Antibody variants against a PqqD family protein

The target was a PqqD family protein from Ignavibacteria.

Target sequence: MNRLNKLAVNSEGFIFDPTTGDSYTVNPTGLFIINSLREGKEIDQIAEELSKEFEETPEEISSDISDFITHLNTYNIY

Starting antibody Fv, numbered sequentially along each chain: VH: EVQLQESGTELVKPGASVKISCKASGYIKNRRRSHWVKQRPEQGLEWIGYIFPRFDADKYNEKFKVKATLTADQSSSTAYMQLNSLTSEDSAVYFCKRELNHKDGIEYWGQGTTLTVSS VL: DIELTQSPSSLSASLGGKVTITCKASQDIGNEFGWYQHKPGKGPRLLIHYASTLAPGIPSRFRGSGSGRDYSFSISNLEGGDIATYYCLQHGPLETFGGGTKLEIK

Computed backbone of the complex, before any changes:
């Protein structure tokens, strides 16, 4: 069970996990992914939306999102 | 074919700082996670942490949070590790690893940077 | 914190033979478990990830298995080029290496 909805997240990319007391930072793209996942969006949808912002294919961005989810797993968030 | 080139052997004095580099050859965007690993004789491998430039994120082994600072330069495809307040315990070989695709096991390693801390 | 207890710490075996190395975690871990080969003067090389999946370019004489806390790694048809130190690795909250197994071939 993921804990994304329990995080305190601000618009600057600062993230506080009240369960562990840990703090993290991410850039605007990471923040967008976190908020999109909290809204229940699928990875393919997030990749398509981000591909409009970058000169990268949805497939490349999906790989980035999967790698970011692995990063969230190292903090036991997702 | 990707190869990672680490900075060369370093001989430094106790109390100093050193910055080790890890540069990818070939076409690789410096956006994937770059890990650092310490090897001391008879003590095997220890994971230090990673820098994740795509998202300006990182993760550290708590043991190394004060000792090491991980950074990256996206324009040069280079990751860096700075080691502070050096002691003899920091004498080791330091490896970098670049993960291109975690799920498929696609990763590359440097050949190591030997750091010797002595007076 | 997760600890990996790797056994044995050293092995000696014959060309063409088979060896098995084990790694036990201090608590249940997911399948993000791997095995590395490390030779002097070179960087480590990923052999196995997800406990049993061969990394790209790794021959099938290398095998991994296990789940939970107990993981196993074997090399069949040993060659001189297999002389190395082998490490298990887990990708839990922290990444943890086992203590290593030094393989000699006589």
């Amino acid at each position: 069970m993921n804990r994304l909805n329990k995080l305190a997240v601000n618009s600057e990319g600062f993230i506080f996990d009240p369960t562990t007391g840990d703090s993290y930072t991410v850039n605007p793209t990471g923040l967008f992914i976190i908020n999109s996942l909290r809204e229940g969006k699928e990875i393919d949808q997030i990749a398509e939306e981000l591909s409009k912002e970058f000169e990268e294919t949805p497939e490349e961005i999906s790989s980035d999102i999967s790698d970011f989810i692995t990063h969230l797993n190292t903090y036991n968030i997702y | 074919e990707v190869q990672l080139q680490e900075s060369g052997t370093e001989l430094v004095k106790p109390g100093a700082s050193v910055k080790i580099s890890c540069k990818a050859s070939g076409y690789i965007k410096n956006r994937r996670r770059s890990h650092w690993v310490k090897q001391r004789p008879e003590q095997g491998l220890e994971w230090i942490g990673y820098i994740f430039p795509r998202f300006d994120a990182d993760k550290y082994n708590e043991k190394f949070k004060v000792k090491a600072t991980l950074t990256a330069d996206q324009s040069s495809s280079t990751a860096y590790m700075q080691l502070n307040s050096l002691t003899s315990e920091d004498s080791a070989v330091y490896f970098c690893k670049r993960e291109l695709n975690h799920k498929d096991g696609i990763e590359y390693w440097g050949q190591g940077t030997t750091l010797t801390v002595s007076s | 914190d997760i600890e990996l207890t790797q056994s044995p710490s050293s092995l000696s075996a014959s060309l063409g033979g088979k060896v098995t190395i084990t790694c036990k975690a201090s608590q249940d871990i997911g399948n993000e478990f791997g095995w590395y080969q490390h030779k002097p003067g070179k960087g480590p090389r990923l052999l196995i990830h997800y406990a049993s999946t061969l990394a790209p370019g790794i021959p099938s004489r290398f095998r991994g298995s296990g789940s939970g806390r107990d993981y196993s790694f074997s090399i069949s048809n040993l060659e001189g080029g297999d002389i190395a130190t082998y490490y298990c690795l887990q990708h839990g909250p922290l990444e943890t290496f086992g203590g290593g197994t030094k393989l000699e071939i006589k």

All structures and effects come from comparing computed models of the interface, and none was measured.

1. The first candidate combined heavy F52L + light G92N. Heavy F52, in CDR-H2, lay against target D67, F68 and H71, while light G92 only grazed target T74. The candidate ranked higher and became the best design so far, carrying both mutations forward. Heavy L52 kept only target D67, and light N92 had no stable partner. Heavy R33 gained a hydrogen bond to the target D67 backbone and light P93 reached target T74, but other contacts disappeared, so the reason for the gain was unclear.

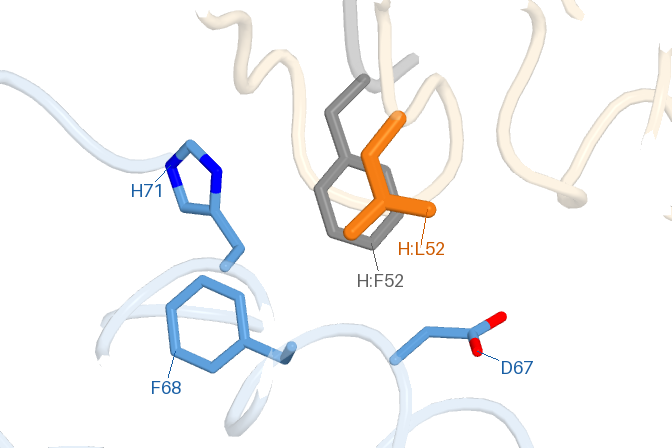
Heavy F52L beside target D67, F68 and H71, with the old side chain gray, the new one orange and target residues blue. The close-ups each come from a single predicted structure, whose polar contacts are dashed; the text counts only contacts that most of the models share.

2. Next came heavy R54N + F55V, both in CDR-H2. R54 formed salt bridges with target E56 and D64, and F55 nestled among target T29, G30, I33, D64 and F68. Predicted binding was sharply reduced. N54 hardly reached the target, and V55 retained only target T29 and F68. Losing both a charge and a broad nonpolar surface probably weakened this loop's hold.

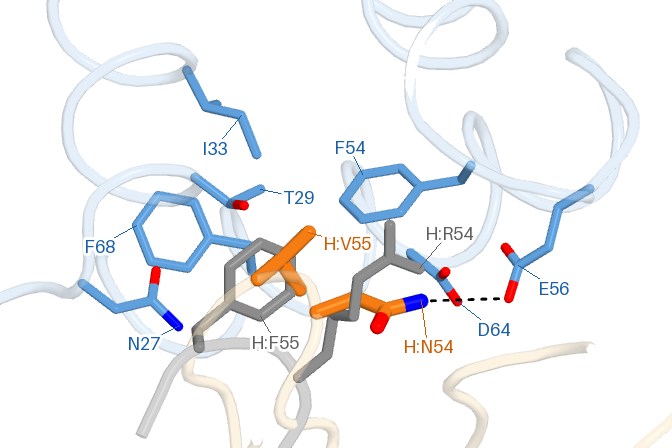
Heavy R54N + F55V near target N27, T29, E56, D64 and F68.

3. In heavy K29E + D56V + light P93T, the lysine had no lasting target contact, the aspartate touched target N27, and the proline, in CDR-L3, rested on target T74. This candidate was far less likely to bind, by the model. It could not be placed reliably on the target, leaving no contacts to explain the drop.

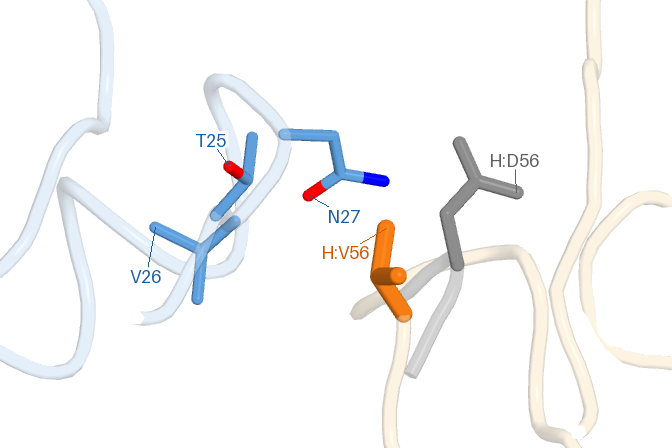
Heavy D56V beside target T25, V26 and N27.

4. Heavy R32S + F55I + light P93S changed the CDR-H1 arginine that paired with target D64 and D67, the ring beside target I33 and F68, and the proline on target T74. The candidate ranked much lower, and its position was uncertain. Serine carries no charge and isoleucine lacks a flat ring, so either substitution in the heavy chain could have contributed.

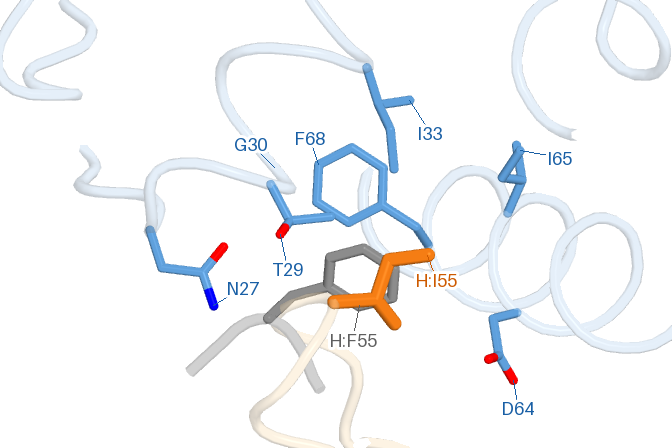
Heavy F55I among target T29, G30, I33 and F68.

5. This candidate carried heavy R31K + Y50M + L52F. R31 bridged to target E56 and D64, Y50 hydrogen-bonded to target H71, and L52 touched target D67. The set was computed to be strongly unfavorable. F52 regained target F68 and H71, but K31 reached only target D64, and M50 touched target H71 without a hydrogen bond. Heavy R32, D58 and K59 also lost polar contacts, which together may have outweighed the restored packing.

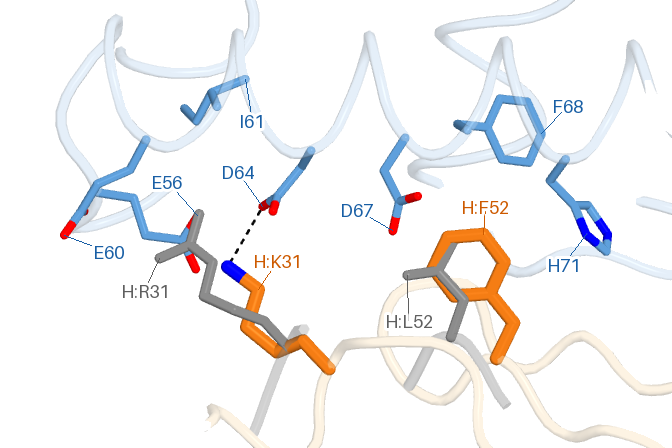
Heavy R31K + L52F near target E56, D64, D67, F68 and H71.

6. Heavy R31F + K103N + light F33L replaced the arginine paired with target E56 and D64, along with two residues that had no regular target partner. Predicted binding was reduced. None of the new side chains held the target, and heavy R32 lost its bridge to target D67. A neutral ring seemed a poor match for this acidic surface.

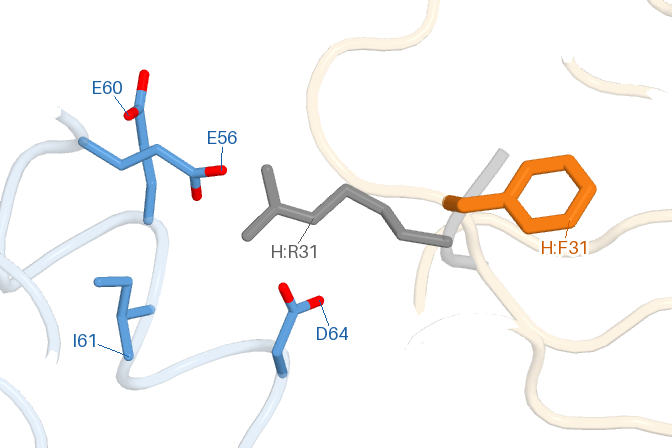
Heavy R31F near target E56, E60, I61 and D64.

7. Heavy R31H + Y50V + F55S altered the partners of target E56 and D64, of target H71, and of the patch around target I33 and F68. By the model, binding became much less likely, and no dependable arrangement emerged. Histidine is mostly neutral, valine has no hydroxyl and serine offers little nonpolar surface, so several interactions may have gone at once.

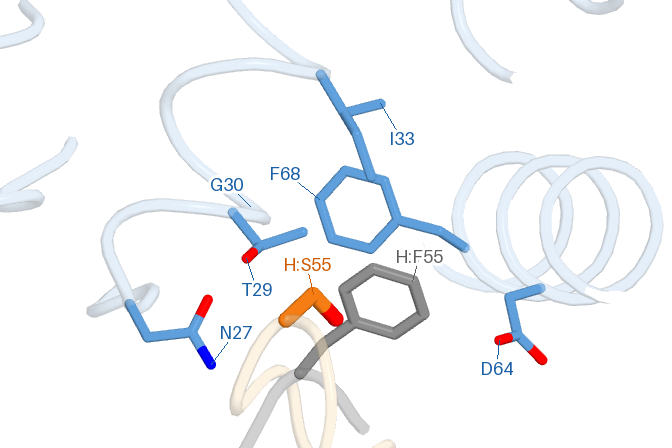
Heavy F55S among target T29, G30, I33 and F68.

8. In heavy R32D + L52K, both original residues met target D67, and the arginine also paired with target D64. The candidate ranked far lower, with its placement unresolved. D32 would plausibly repel the target's aspartates, while K52 would bring a charge close to the target's F68 ring.

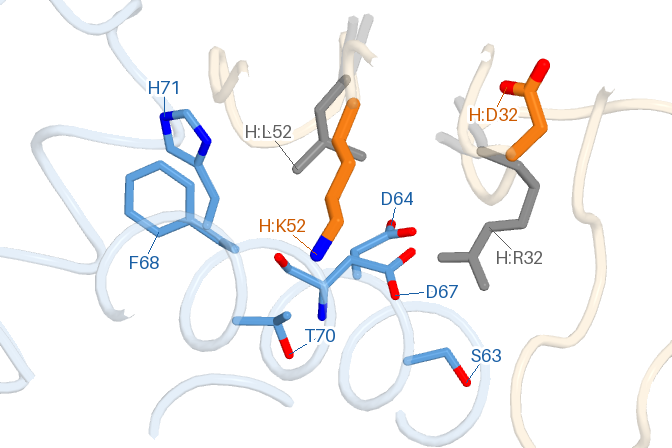
Heavy R32D + L52K, overlaid on the earlier design's pose, near target D64, D67, F68 and H71.

9. Heavy R32W + L52I changed the same neighbors of target D64 and D67, this time to uncharged side chains. The pair was computed to be unfavorable. W32 found no consistent partner, I52 touched target H71 instead, and heavy R31 lost its bridge to target E56. Weaker charge pairing was a likely contributor.

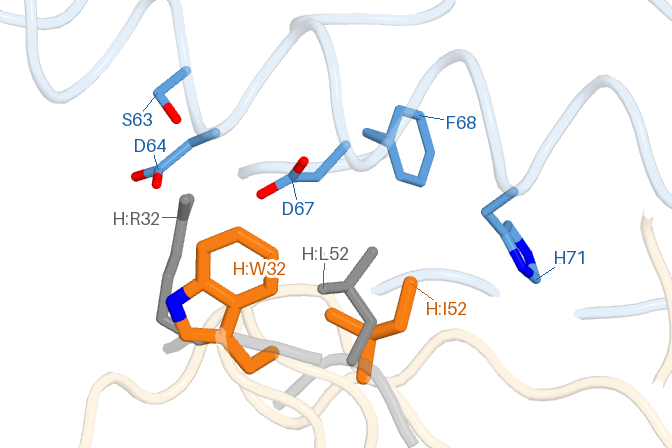
Heavy R32W + L52I near target D64, D67 and H71.

10. Light I29L + N92G changed residues in CDR-L1 and CDR-L3 that had no stable target contact. Predicted binding was essentially unchanged, and the best design so far stayed in place. Neither replacement engaged the target. Tolerating the return to glycine suggested that heavy F52L had mattered more in the first candidate, although it was never tested alone.

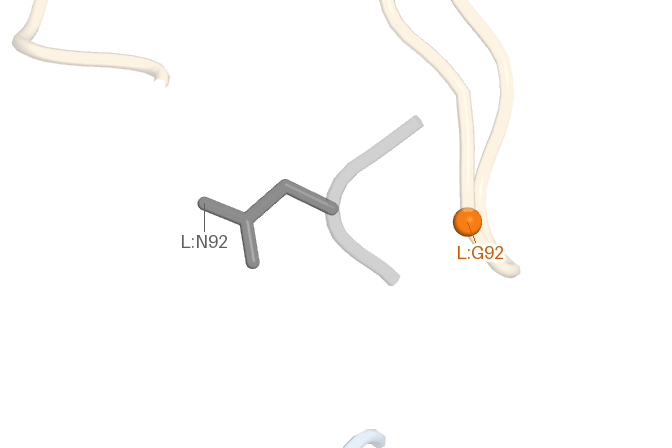
Light N92G, with the old binder overlaid on the new pose and no target residue close enough to draw.

11. With heavy Y50R + R54H, the residues replaced were the tyrosine bonded to target H71 and the arginine bridging to target E56 and D64. This candidate was much less likely to bind, by the model, and its orientation was in doubt. R50 would sit too far along the interface to be an obvious substitute for the lost salt bridges, suggesting that the location of a charge mattered.

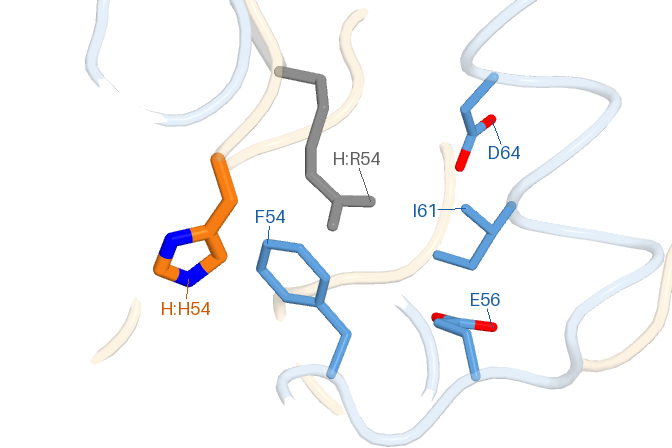
Heavy R54H near target F54, E56, I61 and D64.

12. The next set was heavy R31K + D58Y + K59Q. R31 paired with target E56 and D64, the D58 backbone bonded to target Y75, and K59 lay against target T74 and Y75, bonding to the threonine's backbone. The candidate ranked much lower. K31 kept only target E56, the Y58 backbone bonded to target H71 instead, and Q59 merely touched target T74. As before, lysine apparently could not match the span of arginine's forked tip, though the changes in CDR-H2 may have cost as much or more.

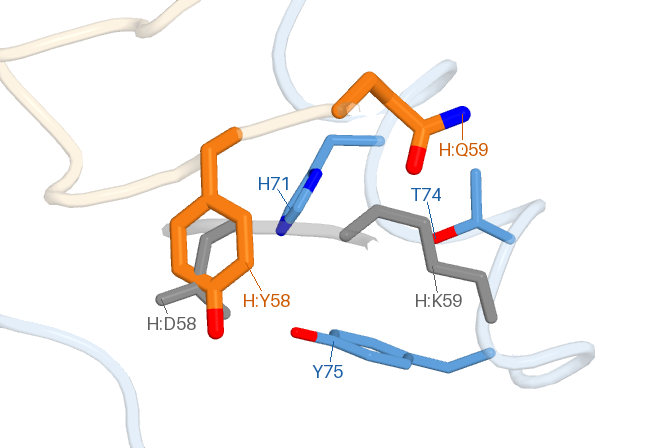
Heavy D58Y + K59Q beside target H71, T74 and Y75.

13. Heavy F55N + light P93A replaced the ring covering target T29, G30, I33, D64 and F68 and the proline touching target T74. Predicted binding fell steeply, and the model gave no trustworthy complex. A small polar amide was probably ill suited to that largely nonpolar patch, although the proline's share remained unknown.

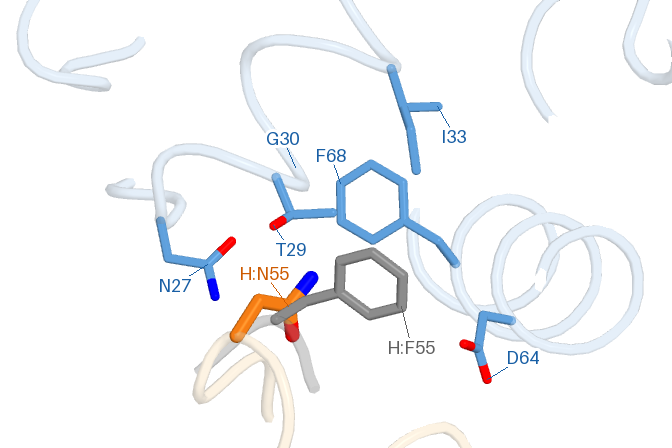
Heavy F55N, overlaid on the earlier design's pose, among target T29, G30, I33 and F68.

14. Heavy R32K + F55L changed the arginine at target D64 and D67 and the ring near target I33 and F68, keeping each one's chemical class. The candidate ranked lower. K32 bridged to target D67 and hydrogen-bonded to target S63. L55 made a backbone hydrogen bond with target N27 and touched target T29 and F68, but missed target G30, I33 and D64. Leucine seemed to fill the site only partly.

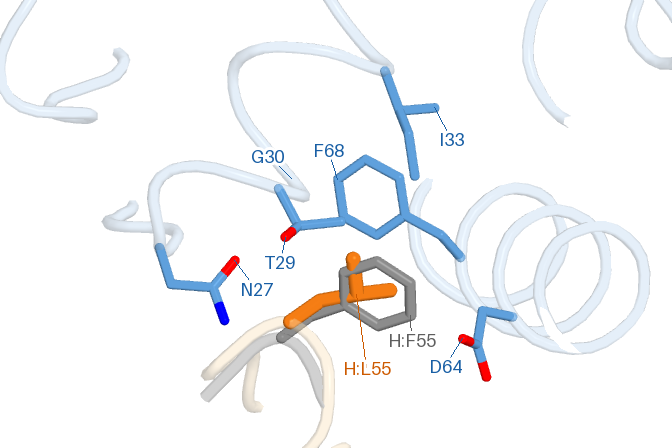
Heavy F55L among target N27, T29, I33 and F68.

15. Heavy F55L + A57V paired the same ring replacement with a change to the alanine resting on target H71. It was computed to be highly unfavorable. L55 retained most of the ring's partners and V57 touched target F68 and H71, but the antibody shifted. Heavy R31 lost target D64, and heavy R32 traded target D67 for target E56. The added bulk at heavy 57 may have helped push the charge pairs out of register.

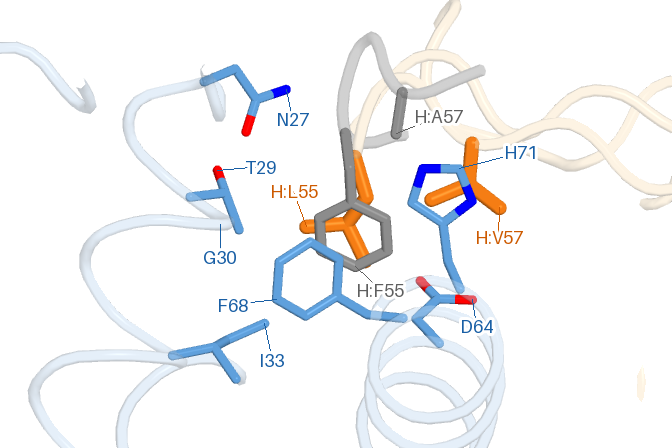
Heavy F55L + A57V near target T29, I33, F68 and H71.

16. In heavy R33W + D56E + D58T, the CDR-H1 arginine had bonded to the target D67 backbone, D56 had touched target N27, and the D58 backbone had bonded to target Y75. Predicted binding improved, and this became the best design so far. W33 hydrogen-bonded to target D67 and lay across target D67, T70 and H71, while heavy E56 and T58 preserved their predecessors' contacts. Heavy Y50 regained a hydrogen bond to target T74, though heavy R32 lost target D64. Tryptophan's broad ring and hydrogen-bond donor plausibly suited this helix, but no candidate separated the three mutations.

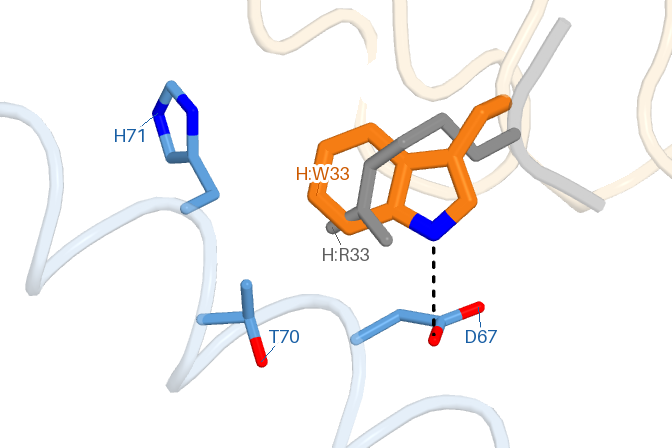
Heavy R33W beside target D67, T70 and H71.

That candidate was the best overall. It carried heavy R33W + F52L + D56E + D58T + light G92N, ranked far higher than the start, and had a confidently predicted interface.

Final sequence: VH: EVQLQESGTELVKPGASVKISCKASGYIKNRRWSHWVKQRPEQGLEWIGYILPRFEATKYNEKFKVKATLTADQSSSTAYMQLNSLTSEDSAVYFCKRELNHKDGIEYWGQGTTLTVSS VL: DIELTQSPSSLSASLGGKVTITCKASQDIGNEFGWYQHKPGKGPRLLIHYASTLAPGIPSRFRGSGSGRDYSFSISNLEGGDIATYYCLQHNPLETFGGGTKLEIK

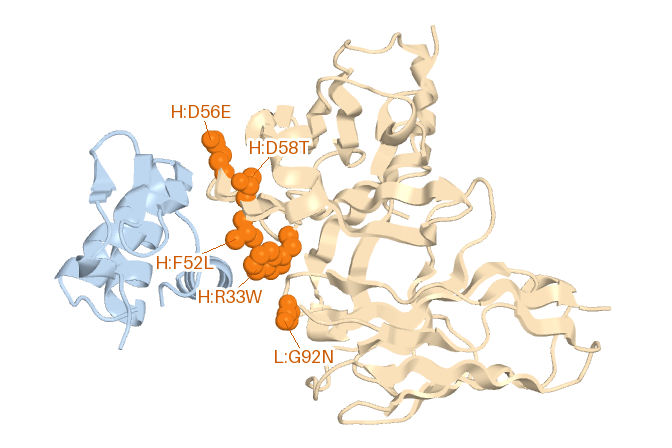
The final complex, with the target pale blue, the binder pale orange and side chains that differ from the start shown as orange spheres.

Since every candidate combined mutations, preferences at single positions remained inferences. The predictions favored arginines at heavy 31, 32 and 54, facing target E56, D64 and D67, and phenylalanine at heavy 55, covering the patch around target I33 and F68. Along the target helix from D67 to Y75, they favored tryptophan at heavy 33, a hydrogen-bonding tyrosine at heavy 50, leucine at heavy 52, a small alanine at heavy 57 and lysine at heavy 59, with light P93 against target T70 and T74. They disfavored combinations that neutralized, reversed or shortened the arginines at heavy 31, 32 and 54, replaced the ring at heavy 55 with a smaller or polar side chain, or disturbed the hydrogen bonds to target H71, T74 and Y75.